Client: The target is the ribosomal processing cysteine protease Prp from Tissierellia bacterium.
Target sequence: MIKVVFEQEDDYILAFSSKGHAGLAAEGEDIVCAAVSALLFSVVNTLDHYRAMIDLRMSDKGYLRCEIKEGHRDKEIQAILQVAKVGIDSIVQEYSQYISVVVIDRRIMSC
Starting nanobody, the first baseline: DVQLQASGGGSVQAGGSLRLSCVASQNIFGIGMWGWYRQVPGSQRERVALILLRFTEYAGSVEGRFTISRDNAKNSIYLQMNNLKPEDSAVYYCRAIALGSYWGQGTQVTVSS
The structures are modelled, and every change in binding discussed here is a prediction, not a measurement.

Client: Counting residues sequentially along each chain, the first candidate combines L to W at position 50 and F to M at position 55, both in CDR2, with A to Y at position 98 in CDR3. In the baseline, L50 lies against target S59 and D60, F55 covers target I54 and L56, and A98 makes only light contact with target S37 and F41. What happens?

Consultant: The candidate is expected to reduce affinity sharply, so the baseline stays. The model finds no dependable placement for it, which leaves no new contacts to read. W is much larger than L and may crowd position 50, but that is an inference, and three replacements arrived together.

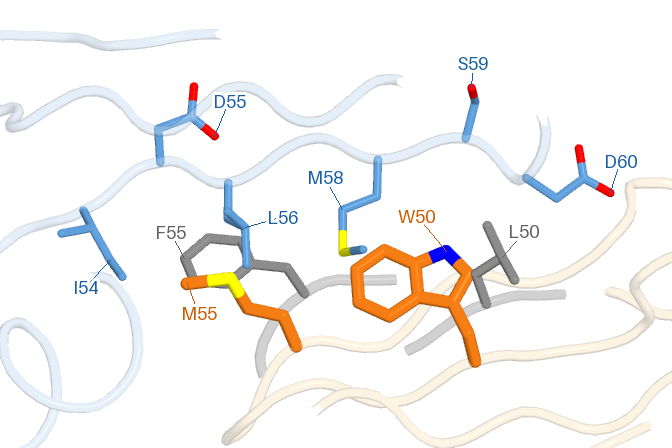
Close-up of F55M and L50W, with old side chains in gray, new ones in orange and target residues I54, D55, L56, M58, S59 and D60 in blue. These views use one predicted model apiece and draw its polar contacts as dashes; a bond that most other predictions lack is treated as absent in the text.

Client: Next come G to S at position 30 and G to A at position 32, both in CDR1, plus E to D at position 57 in CDR2. G30 lightly meets target N45, G32 lightly meets target F41, and E57 rests on target M58. Does this help?

Consultant: No, it is expected to reduce affinity, though less drastically. S30 and A32 hold no lasting target contact, and D57 only grazes M58, perhaps because its side chain is shorter than that of E. Elsewhere, binder L52 loses target L56 and binder L99 loses target A38. Thinner contact fits the prediction, but no single replacement can be blamed. The baseline is unchanged.

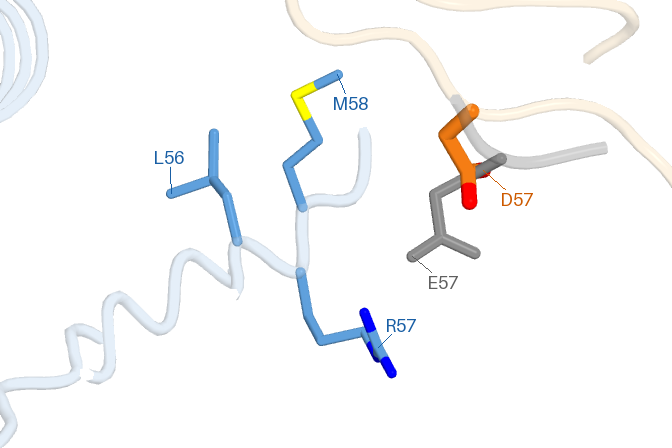
Close-up of E57D, with target residues L56, R57 and M58.

Client: What about G to A at position 30, G to L at position 32 and I to V at position 51? The two glycines have the light contacts just described, and I51, in CDR2, lightly touches target M58.

Consultant: This candidate is expected to reduce affinity by a large margin, and its binding position can't be modelled reliably. L is far bulkier than G, so position 32 may become crowded. That remains a guess, since the other two replacements could also matter. The baseline stays.

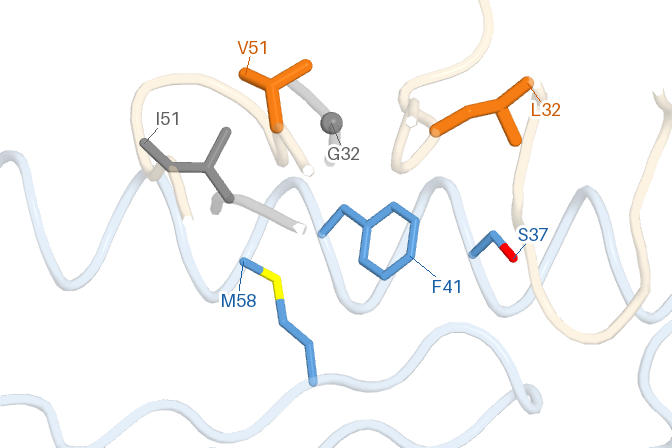
Close-up of G32L and I51V, with target residues S37, F41 and M58.

Client: Now take I to N at position 31 in CDR1, E to D at position 57 again, and A to F at position 98. I31 packs against target F41, E57 covers target M58, and A98 has only its light contact with S37 and F41.

Consultant: Together they are expected to enhance affinity, so N31, D57 and F98 all enter the baseline. N31 gives up F41 for a light touch on target N45, and D57 contacts M58 only lightly. F98, however, now lies firmly against F41. A plausible reason is that a large aromatic side chain covers this greasy residue better than A can, though the candidate doesn't isolate that effect.

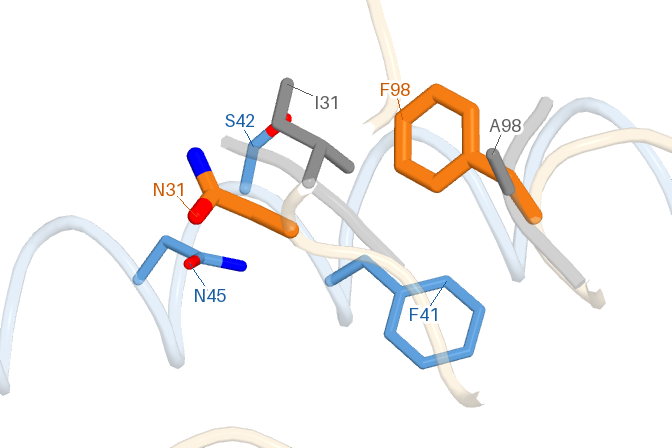
Close-up of I31N and A98F, with target residues F41, S42 and N45.

Client: From this new baseline, consider L to Y at position 53 and R to W at position 54, both in CDR2, with F to N at position 98. L53 sits against target D48, R54 forms a salt bridge with that same D48, and F98 covers target F41.

Consultant: A large reduction in affinity is expected, and the model can't place the candidate with confidence. W carries no positive charge, so it can't replace the salt bridge to D48. That is a likely contributor rather than a proven cause, given the other two replacements. The baseline holds.

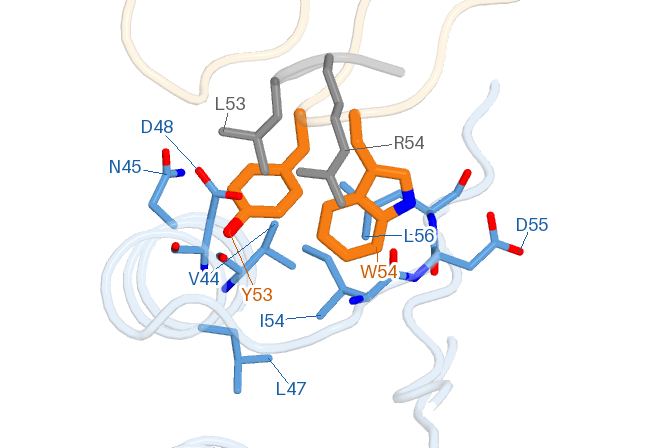
Close-up of L53Y and R54W, the variant laid onto the earlier design's pose, with target residues V44, N45, L47, D48, I54, D55 and L56.

Client: Suppose N goes back to I at position 31, while L becomes A at position 53 and F returns to A at position 98. The baseline has N31 lightly on target N45, L53 against target D48 and F98 on target F41.

Consultant: Predicted affinity is essentially unchanged, so the baseline isn't replaced. I31 covers target A38 and F41, and its backbone hydrogen-bonds to N45. A53 contacts N45 and D48, while A98 keeps only a slight touch on S37 and F41. Binder L50 gains target M58, L52 gains V44, and F55 exchanges target D55 for D48. Possibly the greasy I31 makes up for the cover of F41 lost with F98.

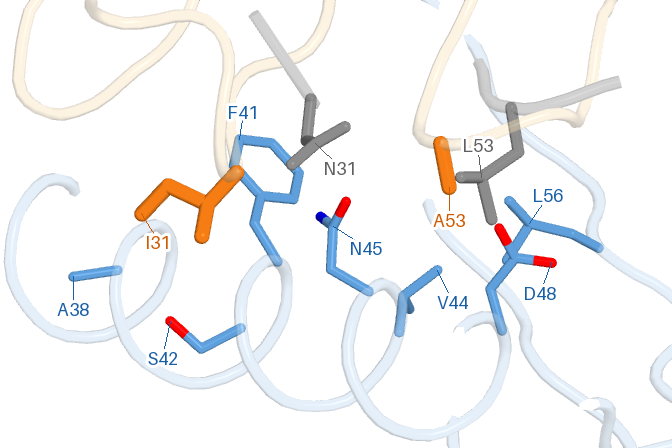
Close-up of L53A and N31I, with target residues A38, F41, S42, V44, N45, D48 and L56.

Client: The next candidate has I to M at position 51, R to P at position 54 and F to R at position 98. I51 lightly meets target M58, R54 holds its salt bridge with target D48, and F98 lies on target F41.

Consultant: It is expected to reduce affinity severely, without a trustworthy binding position. Like W before it, P offers no positive charge to D48, which may explain part of the loss. The effects of M51 and R98 can't be separated from it. The baseline remains as it was.

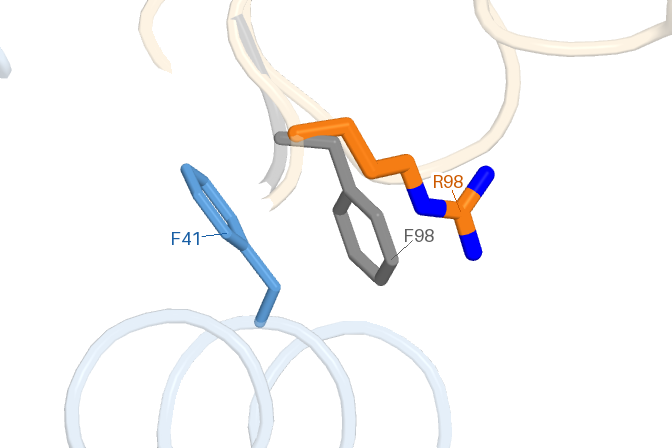
Close-up of F98R, the variant laid onto the earlier design's pose, with target residue F41.

Client: How about T to V at position 56, D to F at position 57 and I to N at position 97? T56 and D57, in CDR2, both brush target M58, while I97, in CDR3, has a light contact with target F41.

Consultant: Affinity is expected to fall steeply, and again no placement is reliable. N is polar where I offered a greasy surface near F41, so it may suit that spot poorly. The old contacts at all three positions are slight, however, and don't account for so large a drop. The baseline doesn't change.

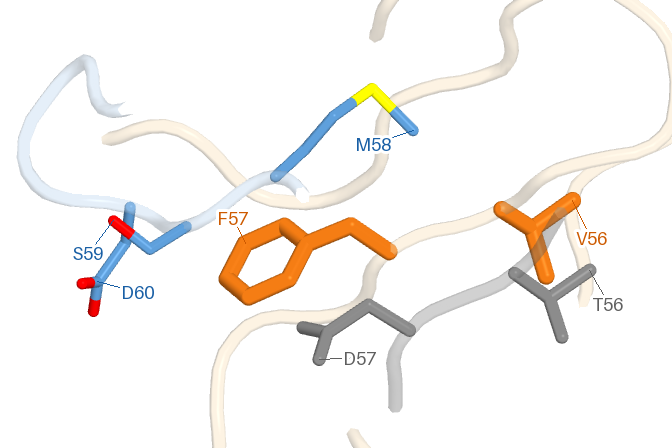
Close-up of D57F and T56V, with target residues M58, S59 and D60.

Client: Then L to G at position 50, F to P at position 55 and I to K at position 97. L50 covers target S59 and D60, F55 covers target I54, D55 and L56, and I97 lightly meets target F41.

Consultant: This too is expected to reduce affinity greatly, with no settled pose. G has no side chain with which to replace L50's cover, a probable weakness. P55 and K97 may contribute as well, so the blame can't be divided. The baseline carries on.

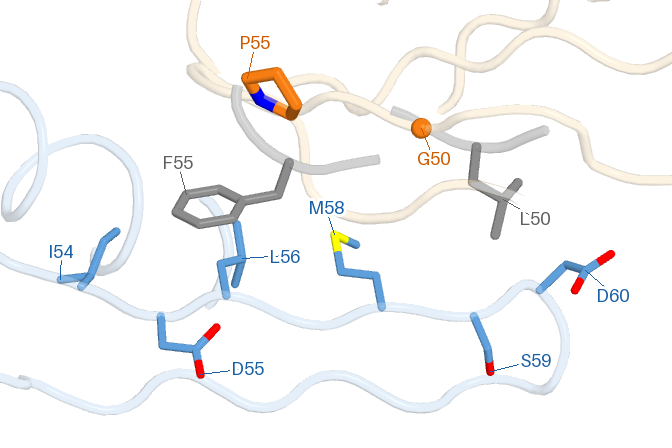
Close-up of F55P and L50G, with target residues I54, D55, L56, M58, S59 and D60.

Client: Consider N to T at position 31, M to W at position 33 and L to W at position 99. N31 lightly touches target N45, M33, also in CDR1, rests on target M58, and L99, in CDR3, sits against target A38.

Consultant: A large loss of affinity is expected, and the interface can't be modelled dependably. Two bulky W side chains may demand more room than is available, but this candidate can't show which of them matters, or whether T31 does. The baseline stands.

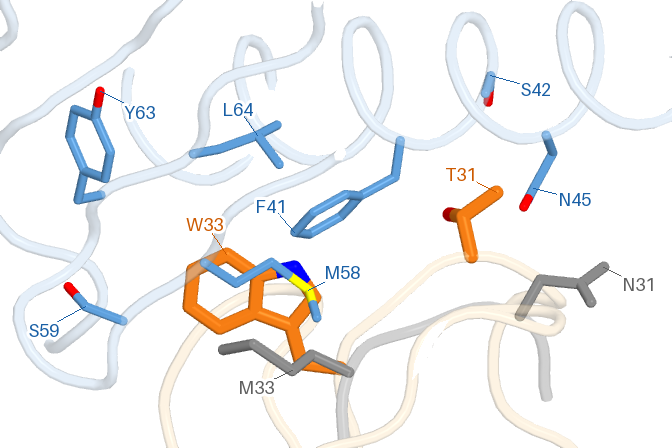
Close-up of M33W and N31T, with target residues F41, S42, N45, M58, S59, Y63 and L64.

Client: What follows from G to A at position 32, L to A at position 53 and R to K at position 54? G32 now has no lasting target contact, L53 lies against target D48, and R54 makes the salt bridge with D48.

Consultant: The combination is expected to enhance affinity, and A32, A53 and K54 join the baseline. K54 keeps the salt bridge and also packs along D48, as its positive charge would allow. A53 reaches both N45 and D48, while A32 still touches nothing lastingly. L50 gains target M58, L52 gains V44 and F55 trades D55 for D48, although R47 loses D60 and L99 loses A38. L53A brought similar contact gains in the earlier candidate with no predicted change, so it can't claim the credit here.

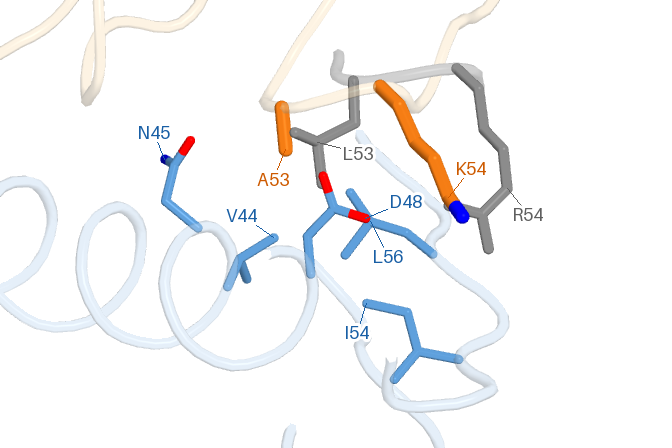
Close-up of L53A and R54K, with target residues V44, N45, D48, I54 and L56.

Client: On that baseline, try G to S at position 30, W to M at position 34 and L to A at position 99. The backbone of G30 hydrogen-bonds to target N45, W34, in CDR1, has no lasting target contact, and L99 lightly meets target A34 and A38.

Consultant: The candidate is expected to enhance affinity, so S30, M34 and A99 are carried forward. S30 has only a light contact with N45, but binder N31 now packs there, and R47 regains target D60. A99 sits snugly against A34, perhaps because a small side chain suits this small neighbor. M34 doesn't touch the target, so the contacts can't show what it contributes.

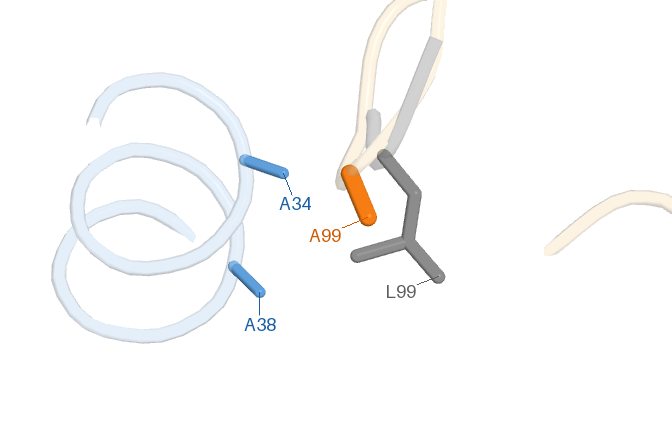
Close-up of L99A, with target residues A34 and A38.

Client: Does the new baseline accept T to R at position 56, D to G at position 57 and I to F at position 97? T56 brushes target M58, D57 packs against M58, and I97 covers target F41.

Consultant: It is expected to reduce affinity. F97 reaches both S37 and F41, but R56 adds nothing beyond a light touch on M58, and G57 keeps only a weak contact there, having no side chain. Binder Y37 loses its hydrogen bond and packing with target D60, and L50 loses S59, though R47 gains S59. The lost contacts around D60 probably outweigh the gains. The baseline is retained.

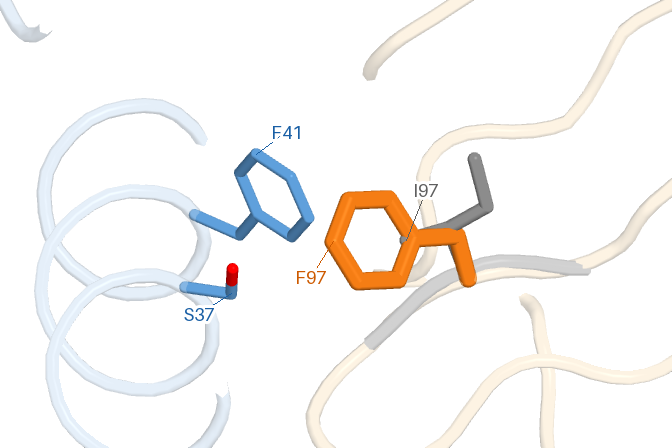
Close-up of I97F, with target residues S37 and F41.

Client: Now F to G at position 55, F to M at position 98 and A to L at position 99. F55 lies on target D48, I54 and L56, F98 on target A38 and F41, and A99 on target A34.

Consultant: A steep reduction in affinity is expected, and no pose is dependable. G55 removes the whole aromatic side chain that covered greasy I54 and L56, a likely cost. How much M98 or L99 adds can't be told. The baseline is kept.

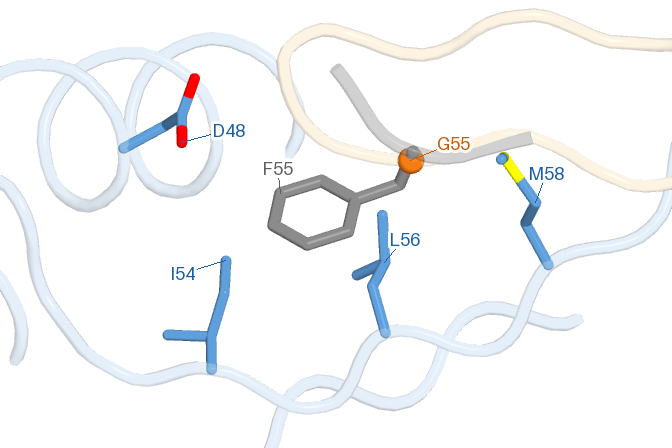
Close-up of F55G, the variant laid onto the earlier design's pose, with target residues D48, I54, L56 and M58.

Client: What if I becomes V at position 51, A returns to L at position 53 and F becomes L at position 98? I51 slightly touches target M58, A53 rests on target D48, and F98 covers target A38 and F41.

Consultant: Affinity is expected to drop heavily, again without a reliable placement. The contacts offer no clear explanation: these are modest swaps between greasy residues, and L53 was present in earlier baselines. The combination is disfavored, but no one replacement can be singled out. The baseline is unaltered.

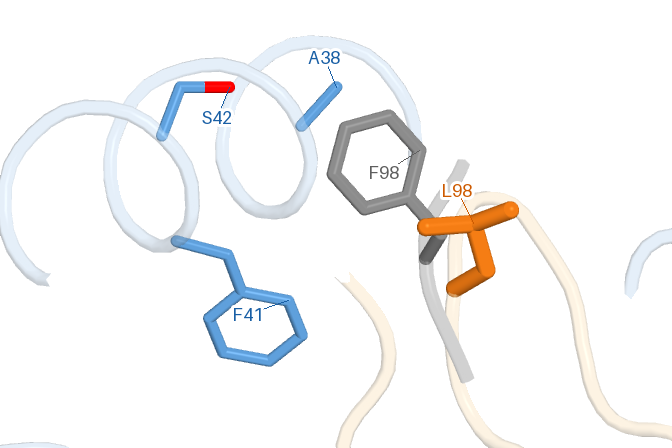
Close-up of F98L, with target residues A38, F41 and S42.

Client: Next, K to Y at position 54, T to D at position 56 and D to L at position 57. K54 packs along target D48 and forms a salt bridge with it, T56 brushes target M58, and D57 packs on M58.

Consultant: This is expected to reduce affinity by a wide margin, with no confident placement. Y54 lacks the positive charge that pairs with D48, the same shortfall as W and P at this position. D56 and L57 may also play a part. The baseline persists.

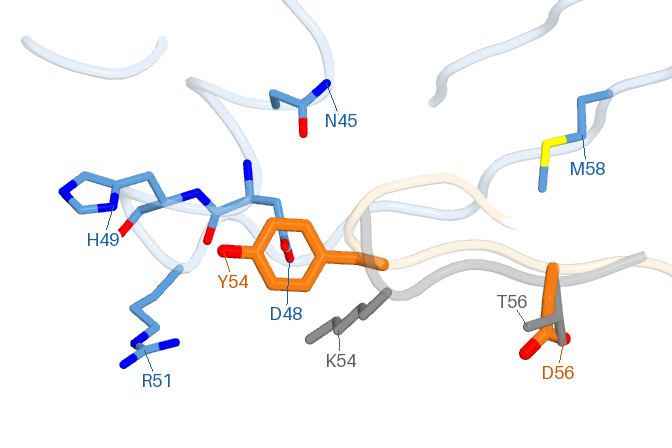
Close-up of K54Y and T56D, the variant laid onto the earlier design's pose, with target residues N45, D48, H49, R51 and M58.

Client: And M to W at position 33, I to M at position 51 and T to W at position 56? M33 packs on target F41 and M58, while I51 and T56 each make light contact with M58.

Consultant: The expected result is a severe reduction in affinity, and the model can't settle on an interface. W33 may be too bulky beside F41 and M58. It has now appeared in two strongly disfavored candidates, though never alone. The baseline is unchanged.

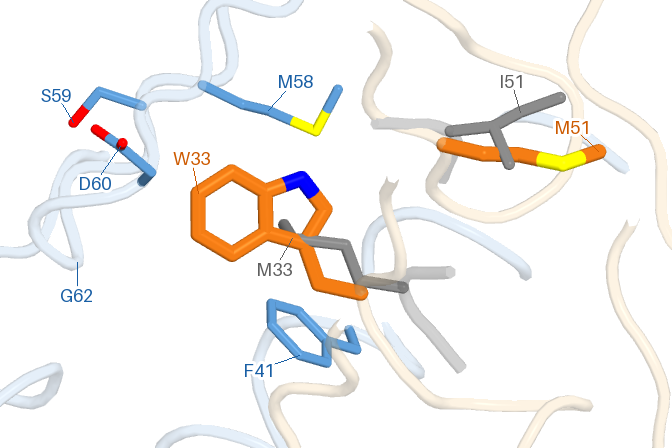
Close-up of M33W and I51M, with target residues F41, M58, S59, D60 and G62.

Client: Consider L to Q at position 50, F to L at position 98 and A to L at position 99. L50 covers target M58, S59 and D60, F98 covers target A38 and F41, and A99 sits on target A34.

Consultant: The candidate is expected to reduce affinity, though not drastically. Q50 still packs on M58, and its side chain hydrogen-bonds to the backbone of S59. L98 keeps A38 and F41, but L99 only skims A34 and A38. R47 gains S59, and D57 gains a hydrogen bond to the backbone of M58. Against that, N31 loses N45, and Y37 loses both its hydrogen bond and its packing with D60. Weaker contact at D60 is a reasonable explanation. The baseline stays.

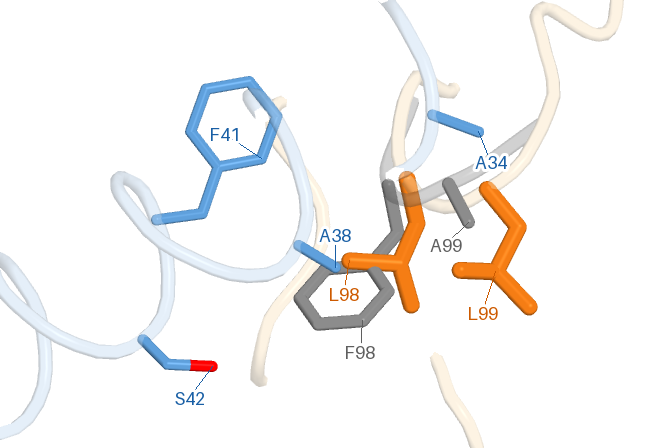
Close-up of F98L and A99L, with target residues A34, A38, F41 and S42.

Client: Which design is best overall?

Consultant: The baseline reached with S30, M34 and A99, which also carries N31, A32, A53, K54, D57 and F98. It is expected to enhance affinity greatly over the starting nanobody.
Final sequence: DVQLQASGGGSVQAGGSLRLSCVASQNIFSNAMMGWYRQVPGSQRERVALILAKFTDYAGSVEGRFTISRDNAKNSIYLQMNNLKPEDSAVYYCRAIFAGSYWGQGTQVTVSS

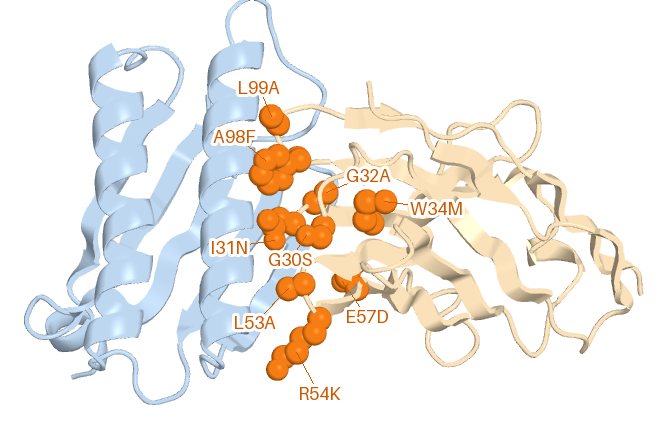
The whole final complex, with the target in pale blue, the binder in pale orange and the side chains that differ from the start as orange spheres.

Client: What does this target want from a binder?

Consultant: The predictions favor a greasy center with charged and polar contacts around it. L52 spans target F41, V44, L56 and M58 and was never varied. M33, L50 and F55 complete much of that cover, and every candidate replacing one of them is predicted to be worse. I97 and F98 cover F41. F98 came in with an improvement, but A98 alongside I31 scored about even, so F isn't strictly required.

Position 54 needs a positive charge for D48: R and K both make the salt bridge, while the candidates with W, P or Y are strongly disfavored. At D60, the untested residues Y37 and R47 supply a hydrogen bond and a salt bridge. Both candidates that lost Y37's contact are predicted to bind less well.

Small side chains look suitable at 53 and 99, where A lies near D48 and A34. N31 suits N45, and D57 suits M58, although D57 appeared in both a weaker and a stronger candidate.

The predictions advise against W at 33, uncharged residues at 54, and G or P at 55. They also give no support for changing I51 or T56. Because replacements always came in threes, these remain leanings, not isolated effects.